The target was a DUF3850 domain-containing protein from Acinetobacter.

Target sequence: MDLIEKYGSYDAAKAKQQELSKMAADPRLLFVGNIIKEIGEIEIGLLDYRRQHNIFEVGDKVVFKNVEKFKDNMLQVAHIELQKVLDIKSGLNGYTSFDELRHAEPEELEAGKRLEVNQ

Starting nanobody, numbered sequentially along the chain: QWQLVESGGGLVQAGGSLRLSCTASGFTVSEYITGWYRQTAGNEREWVAFIYGESVRIYADSVKGRFTISRDNAKNTVYLQMNSLKPEDTAVYYCATIDLEGGIETEYWGQGTPVTVSS

Predicted structure:
């Protein structure tokens, strides 16, 4: 079941995730593992949706597409309209066309840099 | 069989940093929802951060932007980098693996590592 089918919209899924995060923090709950799992499933769905629709949000981890032109550093989207990115390692701001970027893959998130991964 | 061993807790001043480690044996951490709970003086347990699936990382709202969860698959170890610590972060931190197979939640916990943040 995809994100839109289960939750109705991208924004509804985000709102549900926030609700679940608040529920999981409630100290009166004995078991929160299924809530934690659903938070994670929503996060995967939100990211997949953004990847499919070429959408970036502030905070997204991204890398340059062109391995021959650009370094392998991992960037974080800092401002959408200004096309501003933050180099995660150095903390320095930069500006680039978001057409030059793609979402970091799971293995790249773990490594903290662009990899030659086709998954 | 399944064991989780935490380390890295201690006493730190507000604004400081600590890095917790959790090494697993008997299972592969990347195959499960693995991360951290903490329990405060009032016996209030709350989730802190978990790694899910293909390196999706989720955080409780209270720690977003200050804590970073990571995983070293070669060492079968999960880390929690805690920065900008506050007195309200004082708790016993438990590494946990959540197994939801078959629709029944089974949680495996370490012994816990105490963290005290003084003002």
């Amino acid at each position: 079941m995809d994100l839109i089918e289960k939750y109705g919209s991208y924004d509804a899924a985000k709102a549900k995730q926030q609700e679940l995060s608040k529920m999981a923090a409630d100290p009166r709950l004995l078991f929160v593992g299924n809530i934690i799992k659903e938070i994670g499933e929503i996060e995967i769905g939100l990211l997949d949706y953004r990847r499919q629709h070429n959408i970036f949000e502030v905070g997204d981890k991204v890398v340059f597409k062109n391995v021959e032109k650009f370094k392998d550093n991992m960037l974080q989207v800092a401002h959408i309209e200004l096309q501003k990115v933050l180099d995660i390692k150095s903390g320095l701001n930069g500006y680039t066309s978001f057409d030059e970027l793609r979402h970091a893959e799971p293995e790249e998130l773990e490594a903290g840099k662009r990899l030659e991964v086709n998954q | 069989q399944w064991q989780l061993v935490e380390s890295g807790g201690g006493l730190v001043q507000a604004g400081g940093s600590l890095r917790l480690s959790c090494t697993a044996s008997g299972f592969t951490v990347s195959e499960y929802i693995t991360g951290w709970y903490r329990q405060t003086a009032g016996n209030e347990r709350e989730w802190v951060a978990f790694i899910y699936g293909e390196s999706v990382r989720i955080y409780a709202d209270s720690v977003k932007g200050r804590f970073t969860i990571s995983r070293d698959n070669a060492k079968n170890t999960v880390y929690l980098q805690m920065n900008s610590l506050k007195p309200e972060d004082t708790a016993v931190y438990y590494c946990a693996t959540i197994d939801l197979e078959g629709g029944i939640e089974t949680e495996y916990w370490g012994q816990g590592t105490p963290v005290t943040v003084s003002s």

Every structure and binding change here was predicted by a computer model, not observed in an experiment.

## Variant 1: I98L

The I98L swap seemed to hurt predicted binding. In the binder's CDR3 loop, I98 had rested against target G33 and I36, but with leucine the model could not place the binder reliably. The two side chains are the same size, so their branching may have mattered. The starting design remained the template for the next swap.

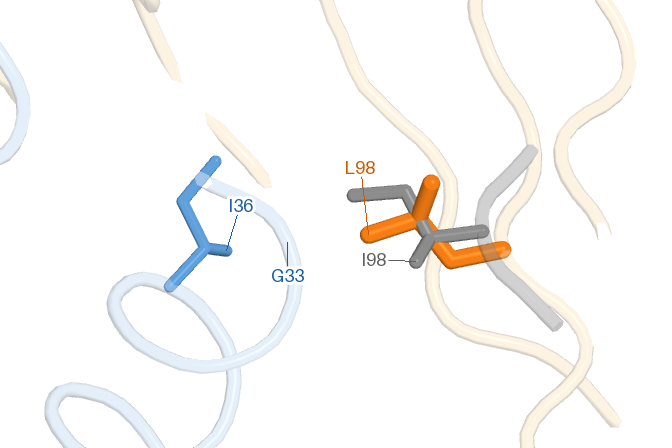
I98L laid onto the template's pose, with the old side chain in gray, the new one in orange, and target G33 and I36 in blue. Only one of the repeated predictions is pictured each time, with dashes for its possible hydrogen bonds; only those that persist from model to model count as bonds in the text.

## Variant 2: F50L

Once F50L was made, the modelled interaction was undermined. The ring of F50, in CDR2, had leaned on target I36. Leucine is also hydrophobic but smaller, and no dependable pose emerged, perhaps because the fit required a broad, flat ring.

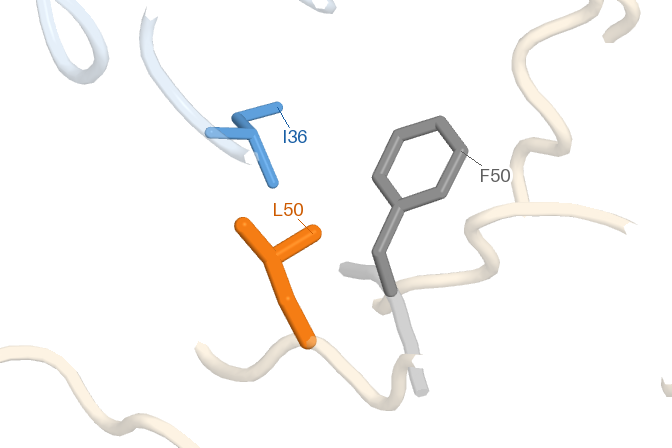
F50L beside target I36.

## Variant 3: E105I

With E105I, the binder's predicted hold was looser. E105 in CDR3 had touched target F31 and G33 and hydrogen-bonded to the G33 backbone. The new pose was uncertain, but an isoleucine side chain cannot form hydrogen bonds and may have suited this exposed backbone poorly.

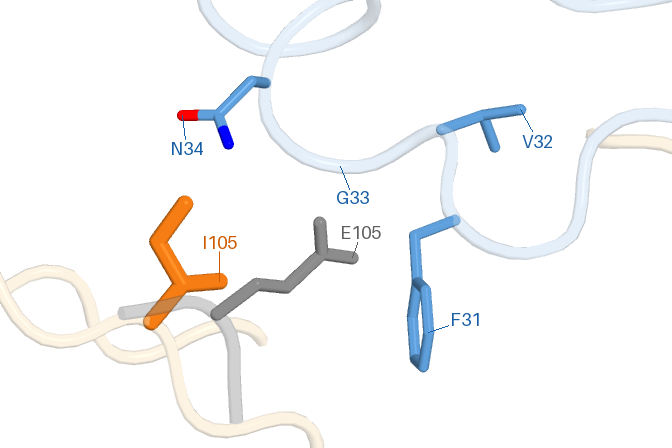
E105I laid onto the template's pose, with target F31, V32, G33 and N34.

## Variant 4: Y52D

The Y52D change appeared to hurt in the model. Y52 in CDR2 had lain over target G40, a helical glycine that leaves room for a ring. Short, charged aspartate probably could not cover that surface, and the binder found no convincing position.

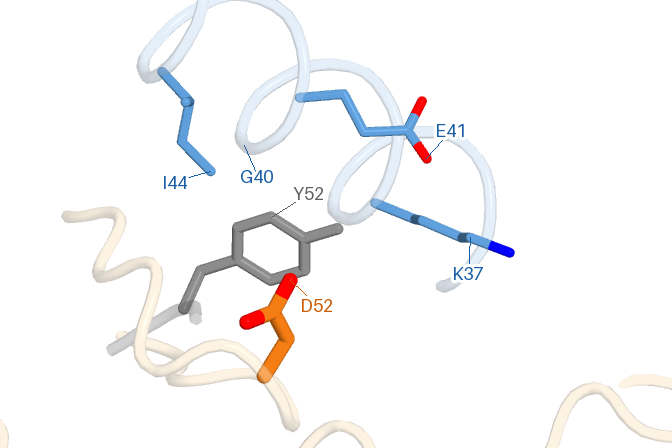
Y52D with target K37, G40, E41 and I44.

## Variant 5: E107Q

Once E107Q was made, the predicted interaction was strengthened, and this became the template. In CDR3, E107 had only grazed target G33, and neutral glutamine only grazed L30 and V32.

The pose shifted, however. Binder framework residues F67 (through its backbone) and T68 gained hydrogen bonds to target Q76, and T68 also met target K61. Binder Y37 left target V32 and I36, while binder W47 left target I39. The benefit may have come from this repositioning more than from the glutamine's own contacts.

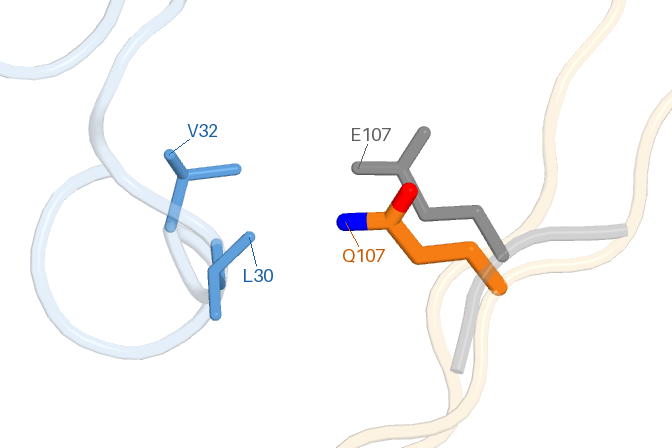
E107Q near target L30 and V32, with the old binder laid onto the new pose.

## Variant 6: F50E

F50E made the computed hold far looser. Binder F50 still sat against target I36 in the new template, and glutamate gave no trustworthy pose. Burying a charge beside that hydrophobic side chain was probably costly.

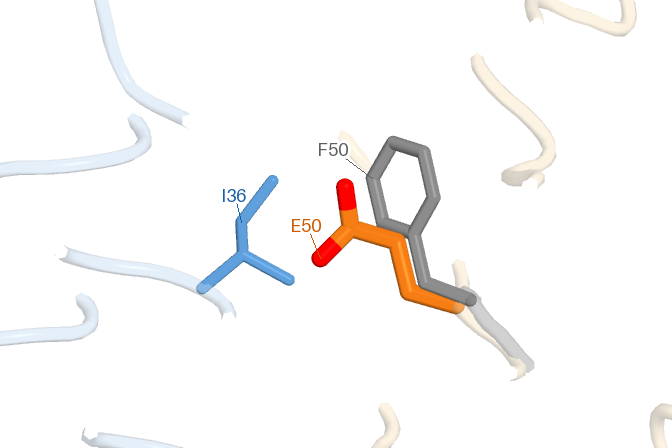
F50E laid onto the template's pose, next to target I36.

## Variant 7: Y52F

The Y52F swap seemed to hurt predicted binding. In this template, binder Y52 touched target K37 and G40 and hydrogen-bonded to the K37 backbone. Phenylalanine kept only the packing against K37, and framework contacts with target K61, Q76 and I88 were lost too. Together with Y52D, this suggested that both the ring and its hydroxyl mattered.

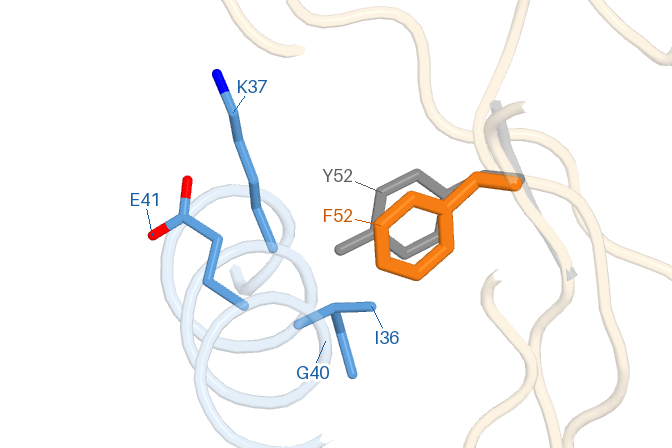
Y52F with target I36, K37, G40 and E41.

## Variant 8: I58R

Once I58R was made, the modelled interaction was severely undermined. I58 in CDR2 had nestled against target I39 and E43. Arginine could in principle pair with that glutamate, but no reliable pose appeared, suggesting that this spot favored hydrophobic packing.

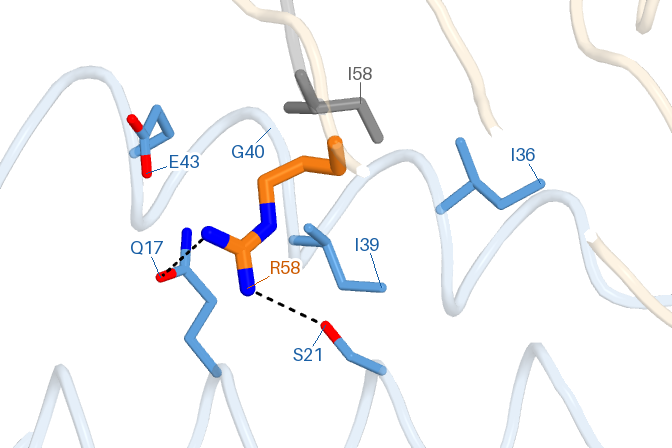
I58R among target Q17, S21, I36, I39, G40 and E43.

## Variant 9: Y59F

With Y59F, the expected hold was looser. Y59 in CDR2 had only brushed target K61, yet removing its hydroxyl left the binder's placement uncertain. So faint a contact did not readily explain the loss.

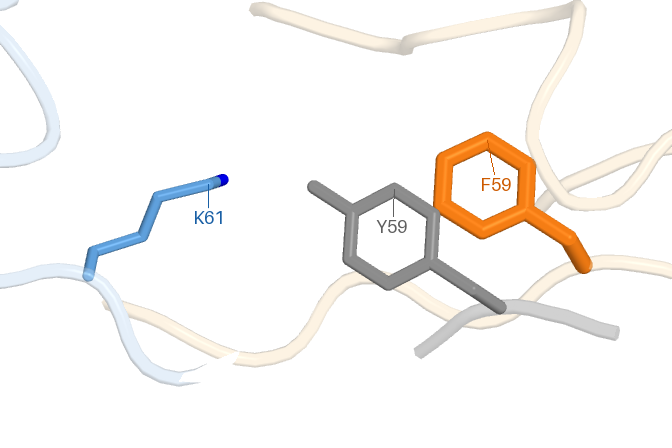
Y59F near target K61.

## Variant 10: V56I+I58L

The V56I+I58L pair appeared to hurt in the model. Both CDR2 positions kept their partners: 56 stayed on target G40 and I44, while 58 stayed on target I39 and E43 and added G40. Farther away, binder F67 and T68 lost their contacts with the target's K61 and Q76 patch. The new shapes may have nudged the framework away, though neither swap could be blamed alone.

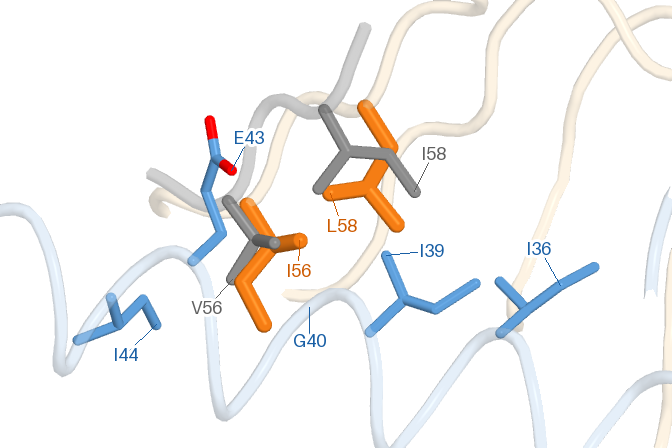
V56I+I58L with target I36, I39, G40, E43 and I44.

## Variant 11: F50Y

Once F50Y was made, the predicted interaction was much weaker. Adding just a hydroxyl to the ring that had contacted target I36 left no credible pose. Alongside leucine and glutamate, tyrosine pointed to a snug, nonpolar site that fitted phenylalanine best.

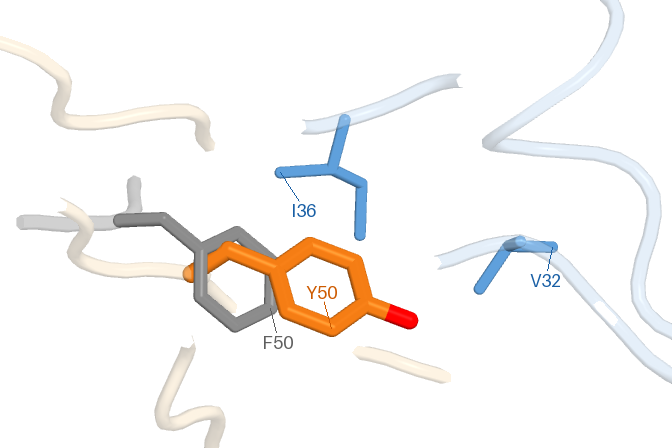
F50Y beside target V32 and I36.

## Variant 12: Y59E

Y59E tightened the computed hold and joined E107Q in the template. Where tyrosine had scarcely reached target K61, glutamate formed a salt bridge with it. Binder I33, S55 and R57 also gained contacts with target I36, P106 and L109, respectively. Given Y59F, the lysine seemed to favor a polar neighbor, especially a negative one.

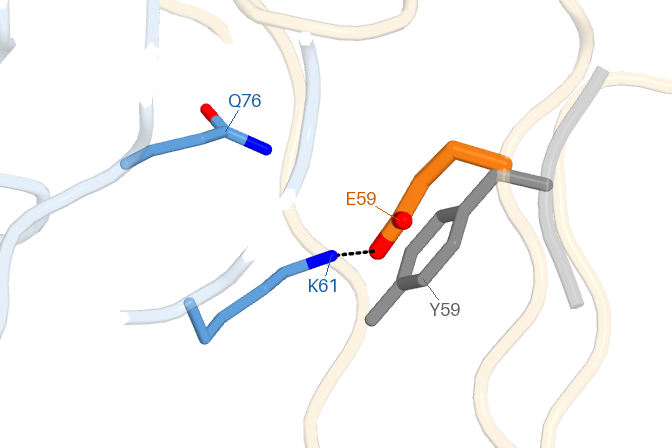
Y59E with target K61 and Q76.

## Variant 13: R57E

The R57E change seemed to do little to predicted binding and was not kept. R57 in CDR2 had touched target L109 and formed a salt bridge with target E110, whereas glutamate paired with target K61. Binder I58 gained target G40, but binder S55 lost target P106 and binder R71 lost its bridge to E110. Gains and losses may have cancelled.

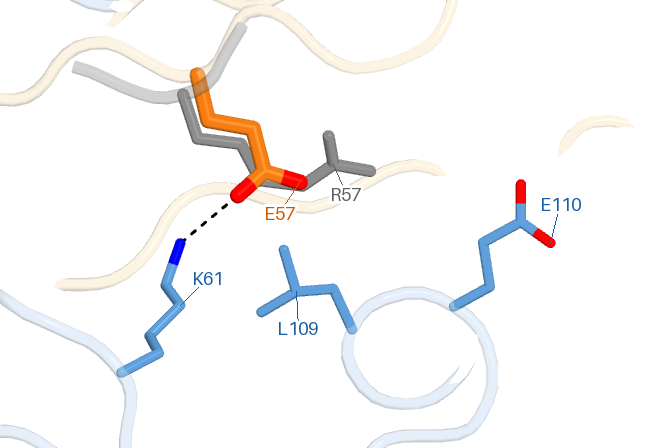
R57E with target K61, L109 and E110.

## Variant 14: E54D

Once E54D was made, the modelled interaction stayed about the same, and the template was unchanged. E54 in CDR2 had skimmed target P106 and E110, and aspartate skimmed only E110. Shortening a side chain at the rim while keeping its charge probably disturbed little.

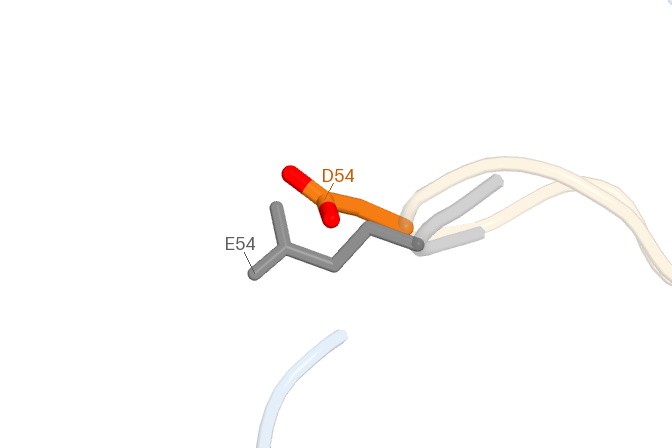
E54D, with no target residue close enough to draw.

## Variant 15: R57N+I58F

With R57N+I58F, the predicted hold was neither clearly tighter nor looser, so the template stood. Asparagine gave up arginine's contacts with target L109 and E110 and hardly reached E43 and K61. Phenylalanine retained target I39 and E43 and added G40. Binder K64 gained a salt bridge to target E43, while binder R71 lost one to target E110. Either swap could have masked the other's effect.

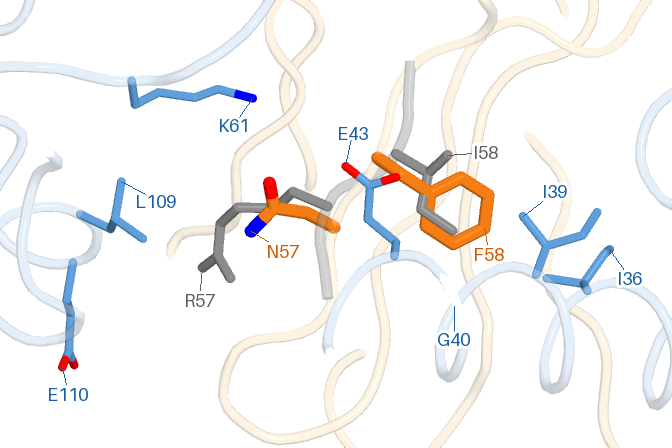
R57N+I58F with target I36, I39, G40, E43, K61, L109 and E110.

## Variant 16: I33M+G103E

The I33M+G103E pair seemed to help predicted binding, and both swaps were kept. In CDR1, methionine preserved isoleucine's contacts with target I36 and K37 and also reached target G33. Position 103 in CDR3 made no lasting target contact before or after. Binder L100 moved from target K37 to N34, and binder R71 lost its bridge to target E110. Methionine's longer reach was a plausible cause, but neither swap was tested alone.

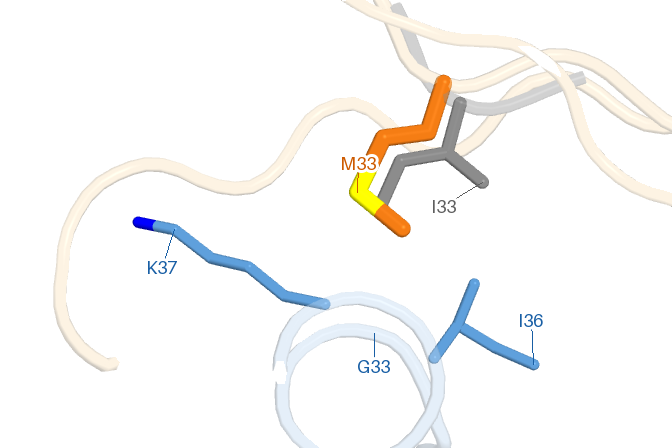
I33M with target G33, I36 and K37.

## What this target wants

The best design carried I33M+Y59E+G103E+E107Q. It was predicted to bind far better than the start, with a confidently modelled interface.

Final sequence: QWQLVESGGGLVQAGGSLRLSCTASGFTVSEYMTGWYRQTAGNEREWVAFIYGESVRIEADSVKGRFTISRDNAKNTVYLQMNSLKPEDTAVYYCATIDLEGEIETQYWGQGTPVTVSS

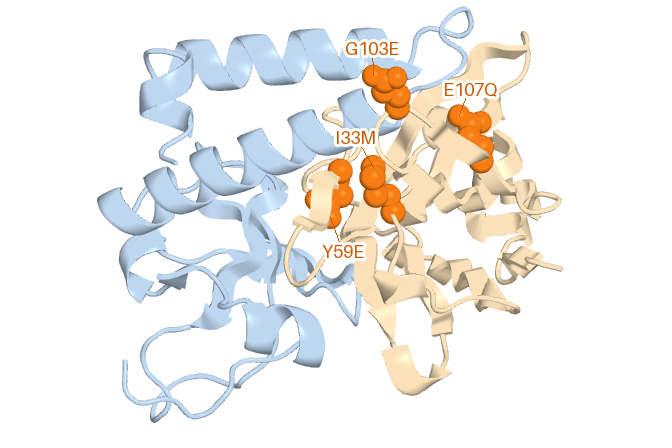
The final complex, with the target in pale blue, the binder in pale orange, and side chains that differ from the start as orange spheres.

The predictions favored closely fitted, mostly hydrophobic side chains along the target helix from G33 to I44. On the binder, that meant phenylalanine at 50, isoleucine at 98, and tyrosine at 52, where it could also hydrogen-bond to the target backbone. Binder M33, V56, I58 and L100 completed this surface, with W47 against the target helix bearing S21, A24 and A25.

Around that core, the model preferred polar partners: glutamate at binder 59 for target K61, and binder E105 and Q107 for the target backbone between L30 and G33. The framework took part too, with binder R66, F67 and T68 hydrogen-bonding to target Q76, and binder Q81 and N83 meeting target I88. Binder positions 54 and 57 tolerated the swaps tried.

The predictions argued against shrinking binder F50 or Y52, removing the hydroxyl from Y52, trading I98 for leucine, or making 59 or 105 purely hydrophobic. Even conservative swaps fared worse when the framework contacts near target Q76 slipped. The largest predicted losses came from putting a charge or hydroxyl at binder position 50, or arginine at 58.